# Substitutions in a nanobody against a bacterial single-stranded DNA-binding protein

The target was a bacterial single-stranded DNA-binding protein, which coats and protects exposed DNA strands. The site lay where a strand with hydrophobic side chains met a more polar helix, and the binder was a nanobody (VHH).

Target sequence: MNKVILIGRLTKDPELRFTAGSGVAVTTFTLAVDRNFSNQQGERTADFIPIVVWRKLAEVCANNLTKGQQVAVSGRIQTRSWDGNDGKRRWTTEVIADEVKFLGKPSSSSAGTPYESKEDEGGDLFEGFMPIDSEDDLPF

Starting nanobody: EVQLVESGGGLVQPGRSLTLSCAASGFTVSPILMGWYRQAPGKQRELVAAILKGKAYYADSVKGRFTISRDNAKNSIYLQMNSLRPEDTALYYCAASTVDKDDDYWGQGTQVTVSS

The two are predicted to dock like this:
Amino acid sequence: MNKVILIGRLTKDPELRFTAGSGVAVTTFTLAVDRNFSNQQGERTADFIPIVVWRKLAEVCANNLTKGQQVAVSGRIQTRSWDGNDGKRRWTTEVIADEVKFLGKPSSSSAGTPYESKEDEGGDLFEGFMPIDSEDDLPF
Amino acid sequence: EVQLVESGGGLVQPGRSLTLSCAASGFTVSPILMGWYRQAPGKQRELVAAILKGKAYYADSVKGRFTISRDNAKNSIYLQMNSLRPEDTALYYCAASTVDKDDDYWGQGTQVTVSS
């Protein structure tokens, strides 16, 4: 049994791609999931969970989600591996969503002075893993 | 009711250009993933191009030759097809991904035939 349920907010707009052969839609985003405690400075911390969505749900997410929007995701944890340029095996862990529920409006749109921080580049979290452009990894 | 109406298809010679139009009614095109698909006889429907929030996506077979664009004032998307080849011959469909999670909307299709 492999099931995960998360509630969190998108760290940036979702990224839509299409597989090279069949043109199947895939959408990725990073979900910030608040921890139920604060750090030593009294600041709230979060876990950043990579989410992958396929097919029609990918299109729906790409159409409707923006940075800061709150969602509930149910799905499964999947690991993927590949050999890096240095010949070392690399791994990534991600959640393959089977349901995404839109829970609320993005709160970040109320920021008066946008600040481009390094954390806003959530897409950089995926730079170390292979592009999802093959049907061999499609969840059914 | 949502409708997608394609136009601009026809018979053209290889190397020529053609512009397809897709007029949408019943929804606004600008926030929606929209695209062009084609189906040649005996083949499966394939993605040609898609557009979402100013970003365009193209099948490898058409990159550099085709351009998708959106005109919000006319509530329409377009496919500019340059350097046409006989293998581009197909029925071209406009499609819109629904915001309501159920089904895509499809037009009736417009035929493009590239022949001498």
């Amino acid at each position: 049994m492999n099931k995960v349920i998360l509630i969190g907010r998108l760290t940036k707009d979702p990224e839509l791609r299409f597989t090279a052969g069949s043109g199947v839609a895939v959408t990725t985003f990073t979900l910030a999931v608040d921890r139920n405690f604060s750090n030593q400075q009294g600041e709230r911390t979060a876990d950043f969970i990579p989410i992958v969505v396929w097919r029609k749900l990918a299109e729906v997410c790409a159409n409707n989600l923006t940075k800061g929007q709150q969602v509930a995701v149910s799905g499964r944890i999947q690991t993927r591996s590949w050999d890096g340029n240095d010949g070392k095996r690399r791994w990534t862990t991600e959640v393959i969503a089977d349901e995404v529920k839109f829970l609320g409006k993005p709160s970040s749109s109320s920021a008066g002075t946008p600040y481009e921080s390094k954390e806003d580049e959530g897409g950089d979290l995926f730079e170390g893993f292979m592009p999802i452009d093959s049907e061999d990894d499609l969840p059914f | 009711e949502v409708q997608l109406v394609e136009s601009g298809g026809g018979l053209v010679q290889p190397g020529r250009s053609l512009t397809l139009s897709c007029a949408a009614s019943g929804f606004t095109v600008s926030p929606i993933l929209m695209g062009w698909y084609r189906q040649a006889p005996g083949k499966q429907r394939e993605l040609v191009a898609a557009i979402l929030k100013g970003k365009a996506y193209y099948a490898d077979s058409v990159k550099g030759r085709f351009t998708i664009s959106r005109d919000n004032a006319k509530n329409s998307i377009y496919l500019q097809m340059n350097s046409l080849r006989p293998e581009d011959t197909a029925l071209y469909y406009c499609a819109a991904s629904t915001v309501d999670k159920d089904d895509d909307y499809w037009g009736q299709g417009t035929q493009v035939t590239v022949s001498s």

Residues are numbered sequentially along each chain, without an antibody numbering scheme. All structures and binding effects described here were predicted, and none was measured.

In the starting model, binder residues Leu33, Leu47, Ala50 and Tyr57 gathered around target Phe18 on the strand, with Leu33 and Tyr57 also reaching target Leu16. On the helix, binder Leu52 rested against target Ala62, binder Ser97 hydrogen-bonded to target Lys56 and Glu59, and binder Asp104 formed a salt bridge with that lysine. Each variant was made from, and compared with, the best design so far, called the reference.

## 1. K55E

The substitution K55E, in CDR2, sent computed binding sharply down. Binder Lys55 had no stable partner on the target, yet with glutamate there the complex could not be placed reliably. The charge reversal may have mattered, but direct contacts did not explain the loss. The starting design remained the reference.

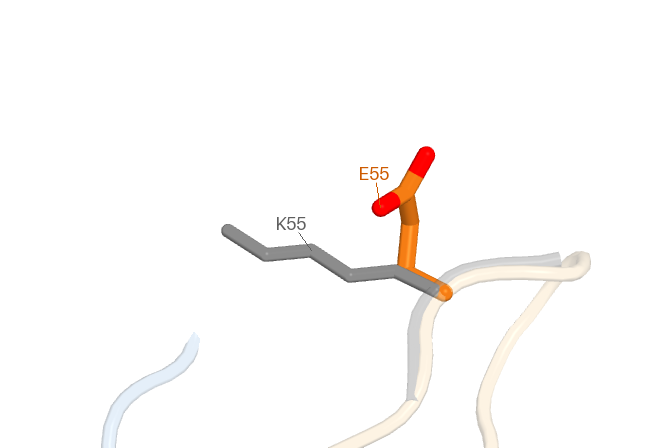
K55E laid onto the reference pose, with the old side chain gray and the new one orange; target residues, blue in close-ups, are too distant to appear here. Each close-up shows one of several predicted models, with close polar atoms joined by dashes; a bond that most other predictions lack is treated as absent in the text.

## 2. I32R

I32R, in CDR1, came out behind in the prediction and was dropped. Binder Ile32 had grazed target Asn63, whereas the arginine variant had no dependable pose. A long, charged side chain may have suited this spot beside the helix less well than a compact hydrophobic one.

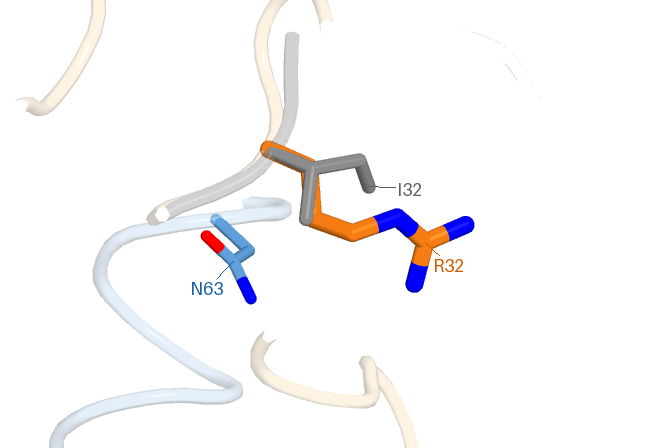
I32R laid onto the reference pose, with target Asn63.

## 3. D103E

The calculation disfavored D103E, in CDR3. Binder Asp103 had made only marginal contact with target Lys56, and the variant's placement was uncertain. Glutamate keeps the charge and adds a methylene group, so the loss suggested that geometry mattered here. Aspartate was retained.

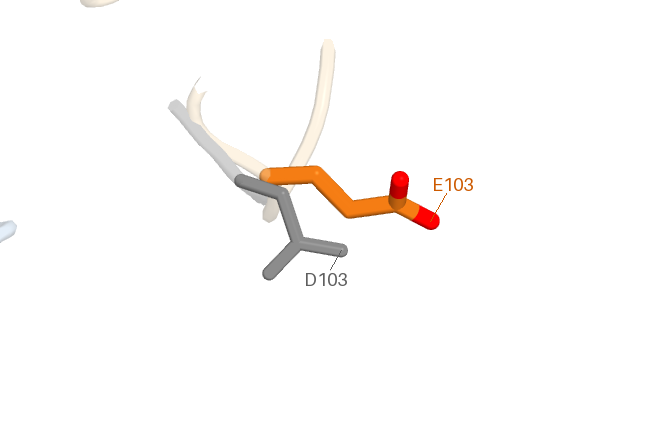
D103E, with no target residue near enough to draw.

## 4. V99P

With V99P, also in CDR3, computed binding went down. Binder Val99 had brushed target Asn64, and no trustworthy pose emerged with proline. Proline restricts the backbone and removes its amide hydrogen, either of which could have disturbed the loop. The reference kept valine.

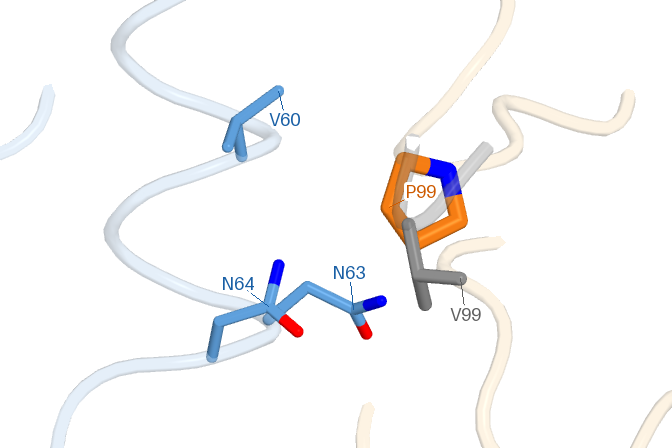
V99P, with target Val60, Asn63 and Asn64.

## 5. Y57V

Y57V, in CDR2, fell far behind in the prediction and was discarded. Binder Tyr57 had lain against target Leu16 and Phe18, while the valine variant lacked a reliable pose. Valine is hydrophobic but short, and probably could not cover the surface spanned by the aromatic ring.

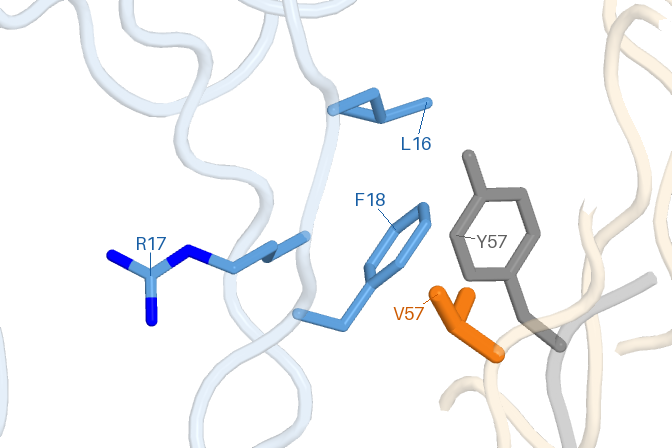
Y57V, with target Leu16, Arg17 and Phe18.

## 6. I32D

I32D was strongly disfavored by the calculation. The light contact between binder Ile32 and target Asn63 gave way to an uncertain complex. Both a positive and a negative replacement had now lost ground, suggesting a preference for a nonpolar side chain. Repulsion from target Glu59 may have added to the cost of aspartate. Isoleucine stayed.

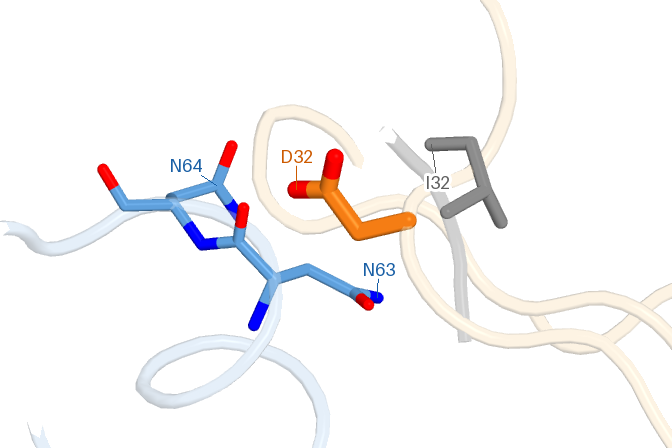
I32D laid onto the reference pose, with target Asn63 and Asn64.

## 7. S97N

Computed binding went down steeply with S97N, in CDR3. Binder Ser97 had hydrogen-bonded to target Lys56 and Glu59 while sitting against the glutamate; the variant could not be positioned with confidence. Asparagine also forms hydrogen bonds, but its larger amide probably did not fit where the hydroxyl had. Serine was kept.

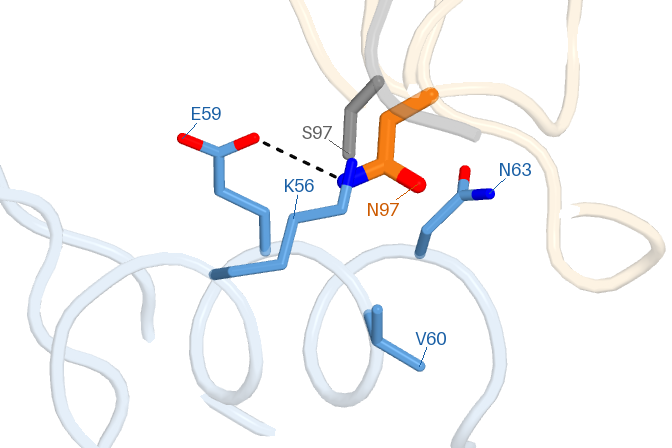
S97N, with target Lys56, Glu59, Val60 and Asn63.

## 8. Y57M

Y57M came out far behind the reference in the prediction and was set aside. No reliable pose showed whether methionine could replace binder Tyr57 against target Leu16 and Phe18. Together with the valine result, this suggested that hydrophobicity alone was insufficient and that the broad, rigid ring mattered.

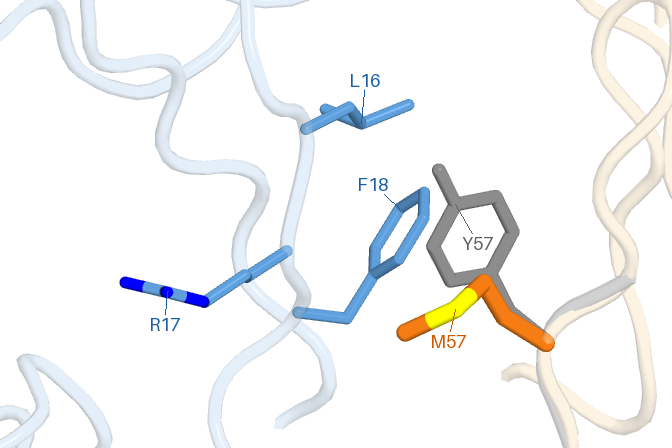
Y57M laid onto the reference pose, with target Leu16, Arg17 and Phe18.

## 9. L33H

L33H, in CDR1, left computed binding about level. Binder Leu33 had contacted target Leu16, Phe18 and Glu59 and made a backbone hydrogen bond to Asn63. In a shifted pose, His33 kept only the Glu59 contact and added a hydrogen bond to it.

Elsewhere, binder Ile32 settled against target Glu59 and Asn63, binder Glu46 met target Gly21, and binder Ser97 lost its packing against Glu59. Gains and losses apparently balanced, and the substitution was not carried forward.

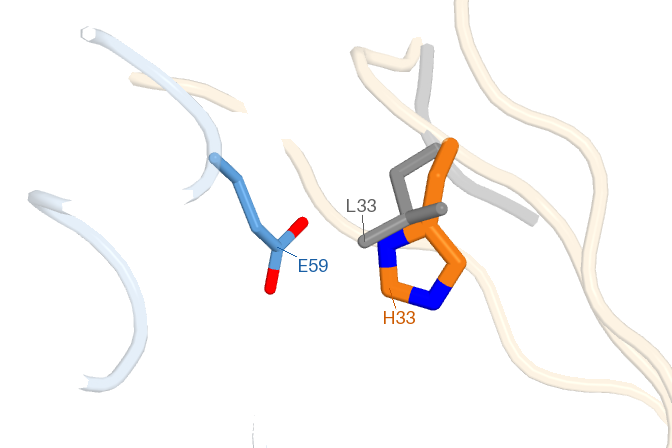
L33H, with the reference laid onto the new pose and target Glu59 drawn.

## 10. P31H

The prediction was essentially unchanged by P31H, in CDR1. Although the pose moved, binder His31 only skimmed target Asn63, as proline had. Neither side chain appeared to contribute much, and the starting design remained the reference.

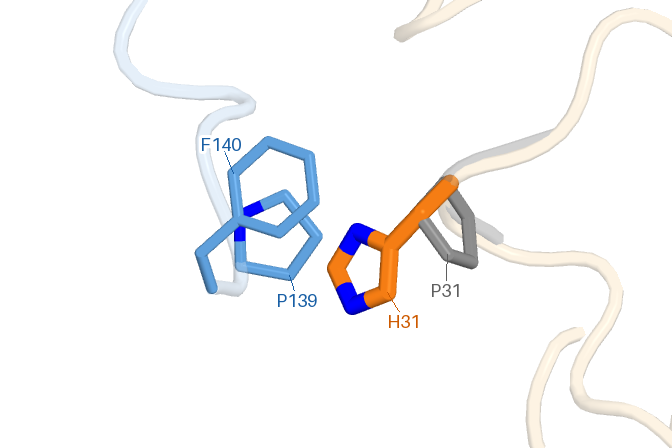
P31H, with the reference laid onto the new pose and target Pro139 and Phe140 drawn.

## 11. K101S

With K101S, in CDR3, computed binding went up sharply. Binder Lys101 had made only glancing contact with target Lys56 and Val60, whereas Ser101 formed a backbone hydrogen bond to Lys56. Removing a long, positive side chain near the target's lysine plausibly let the loop settle closer.

Binder Ile32 also gained packing against target Glu59, Val60 and Asn63. In exchange, binder Leu33 lost its contact with target Leu16 and its backbone hydrogen bond to Asn63, and binder Ser97 stopped packing against Glu59 while keeping its hydrogen bonds. This variant became the reference.

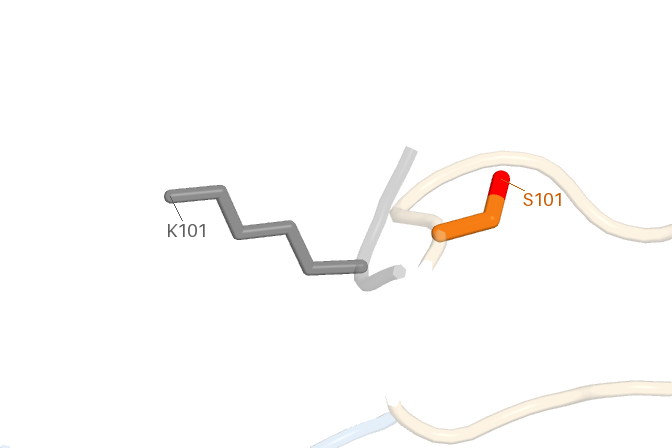
K101S, with the previous reference laid onto the new pose and no target residue close enough to draw.

## 12. S97G

The calculation strongly disfavored S97G. Binder Ser97 had bridged target Lys56 and Glu59 through hydrogen bonds, and with glycine the pose was unresolved. Glycine has no hydroxyl and loosens the backbone. Since asparagine had also fared poorly, the position appeared to need a group both small and polar. Serine stayed.

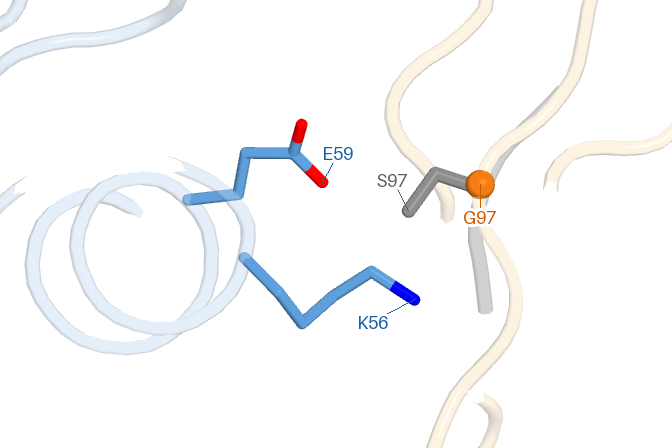
S97G laid onto the reference pose, with target Lys56 and Glu59.

## 13. S101I

S101I put the variant far behind in the prediction. Binder Ile101 lost the backbone hydrogen bond to target Lys56 and scarcely reached that residue. The pose shifted, binder Leu33 and Ser97 recovered their starting contacts, and binder Ile32 lost its packing along the helix.

Isoleucine is uncharged, yet it restored the pattern seen with lysine. Serine's advantage therefore probably involved small size or backbone preference, beyond the removal of charge. Ser101 was retained.

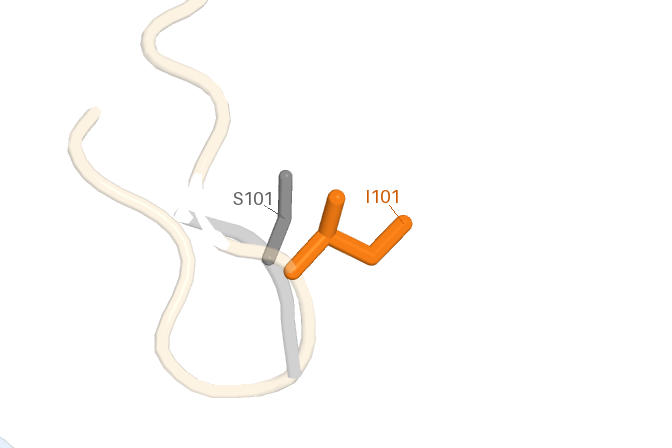
S101I, with the reference laid onto the new pose and no target residue within drawing range.

## 14. S97N

S97N, now made alongside Ser101, again sent computed binding far down. In place of binder Ser97's hydrogen bonds to target Lys56 and Glu59, there was no well-defined complex. The change at position 101 had apparently made no room for asparagine, and the reference stood.

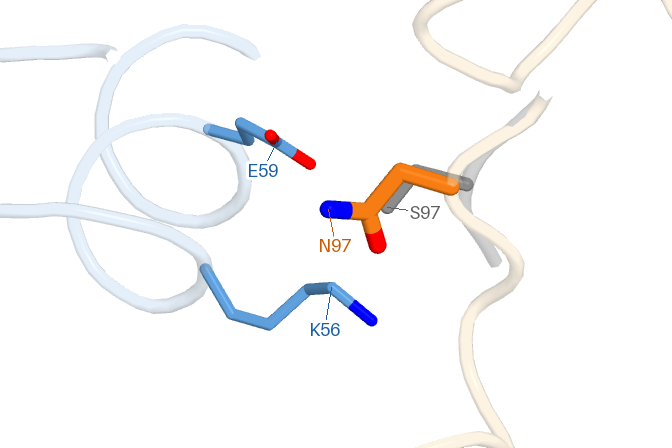
S97N laid onto the reference pose, with target Lys56 and Glu59.

## 15. A56G

A56G, in CDR2, came out ahead in the prediction. Neither alanine nor glycine at binder position 56 held a steady contact with the target, and the only contact change was that binder Leu52 no longer rested on target Glu59. The contacts thus did not explain the gain, though glycine may have eased the backbone beside binder Tyr57. The K101S/A56G design became the reference.

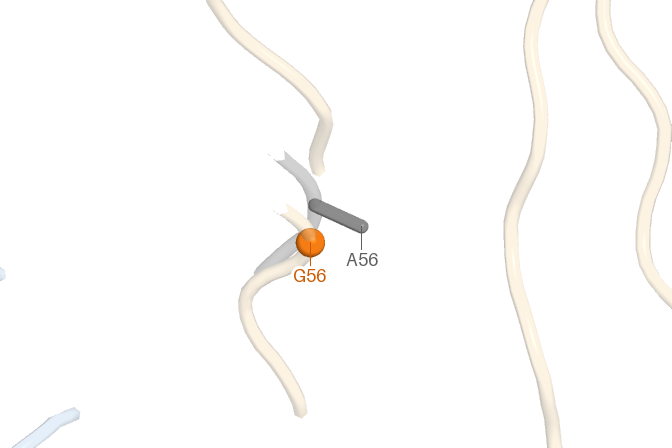
A56G, with no target residue near enough to draw.

## 16. D103G

D103G was heavily disfavored by the calculation and was not kept. Binder position 103 touched target Lys56 only lightly with either residue, but the pose shifted and binder Ile32 lost its packing against target Glu59, Val60 and Asn63. Given the earlier glutamate result, aspartate may have helped shape CDR3 and so orient the binder.

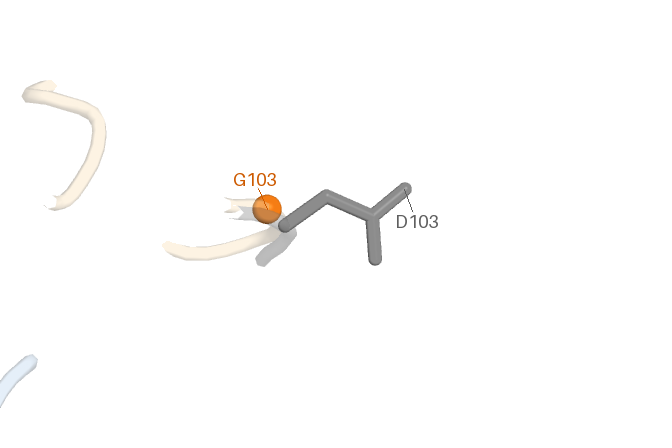
D103G, with the reference laid onto the new pose and no target residue close enough to draw.

## 17. T98S

Computed binding held roughly steady with T98S, in CDR3. Binder Ser98 preserved threonine's backbone hydrogen bond to target Lys56, which suggested that the methyl group was dispensable. Binder Ile32 lost its contact with target Glu59 at no clear cost. The reference kept threonine.

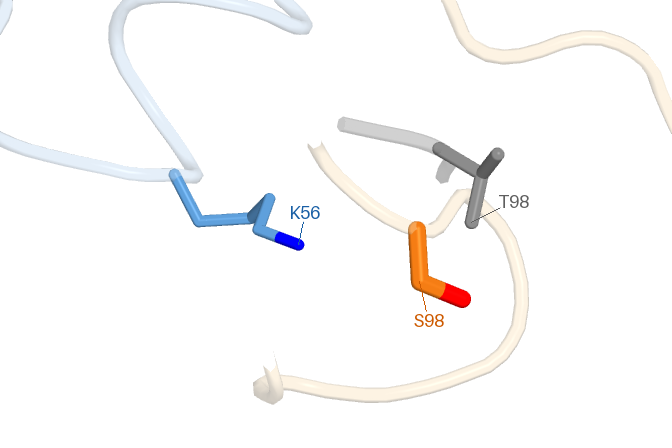
T98S, with target Lys56.

## 18. L52I

L52I, in CDR2, came out behind in the prediction. Binder Leu52 had nestled against target Leu16, Ala62 and Asn63, whereas Ile52 kept Leu16 and Asn63 but missed Ala62. Isoleucine branches closer to the backbone and probably filled the space between strand and helix less well. Leucine was retained.

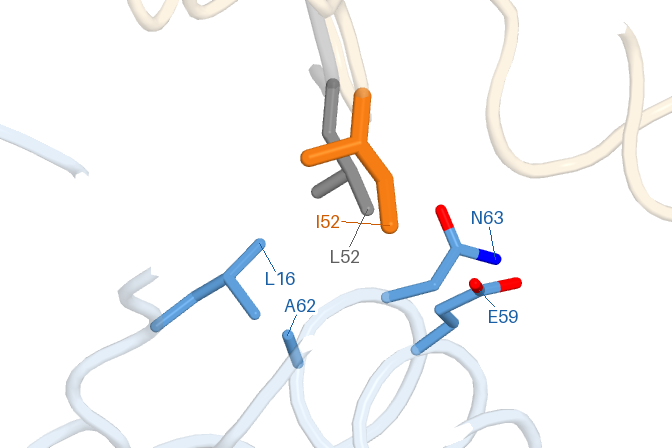
L52I, with target Leu16, Glu59, Ala62 and Asn63.

## What the predictions favor

The best design carried A56G/K101S. It came out far ahead of the start in the prediction, and its interface was modelled with moderate confidence.

Final nanobody: EVQLVESGGGLVQPGRSLTLSCAASGFTVSPILMGWYRQAPGKQRELVAAILKGKGYYADSVKGRFTISRDNAKNSIYLQMNSLRPEDTALYYCAASTVDSDDDYWGQGTQVTVSS

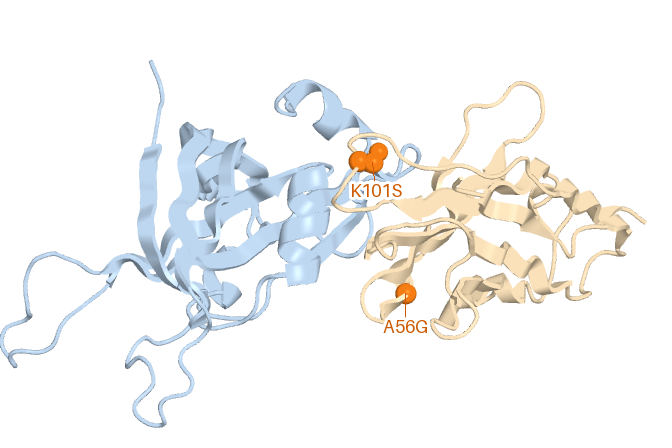
The final complex, with the target pale blue, the binder pale orange and the A56G/K101S substitutions marked by orange spheres.

Over target Leu16 and Phe18, the predictions favored shaped hydrophobic cover: an aromatic tyrosine at binder position 57 and a leucine at 52 that also reached the helix. Binder Leu33, Leu47 and Ala50 completed the cluster around Phe18, although 33 tolerated histidine and the other two were never varied. Framework Leu47 also contacted target Gly23 and Phe129 and shared a backbone hydrogen bond with Gly21.

Along the helix, they favored nonpolar Ile32 on the binder against target Glu59, Val60 and Asn63, and a small hydroxyl at binder position 97 to link target Lys56 and Glu59. Binder positions 98 and 101 held Lys56 through backbone hydrogen bonds, with threonine or serine serving at 98 and serine preferred at 101.

The binder choices to avoid, by these calculations, were charge at 32, isoleucine at 52, valine or methionine at 57, asparagine or glycine at 97, proline at 99 and bulk at 101. Binder Lys55, Gly56 and Asp103 were favored over the alternatives tried despite little or no target contact, so positions beside the interface also needed care.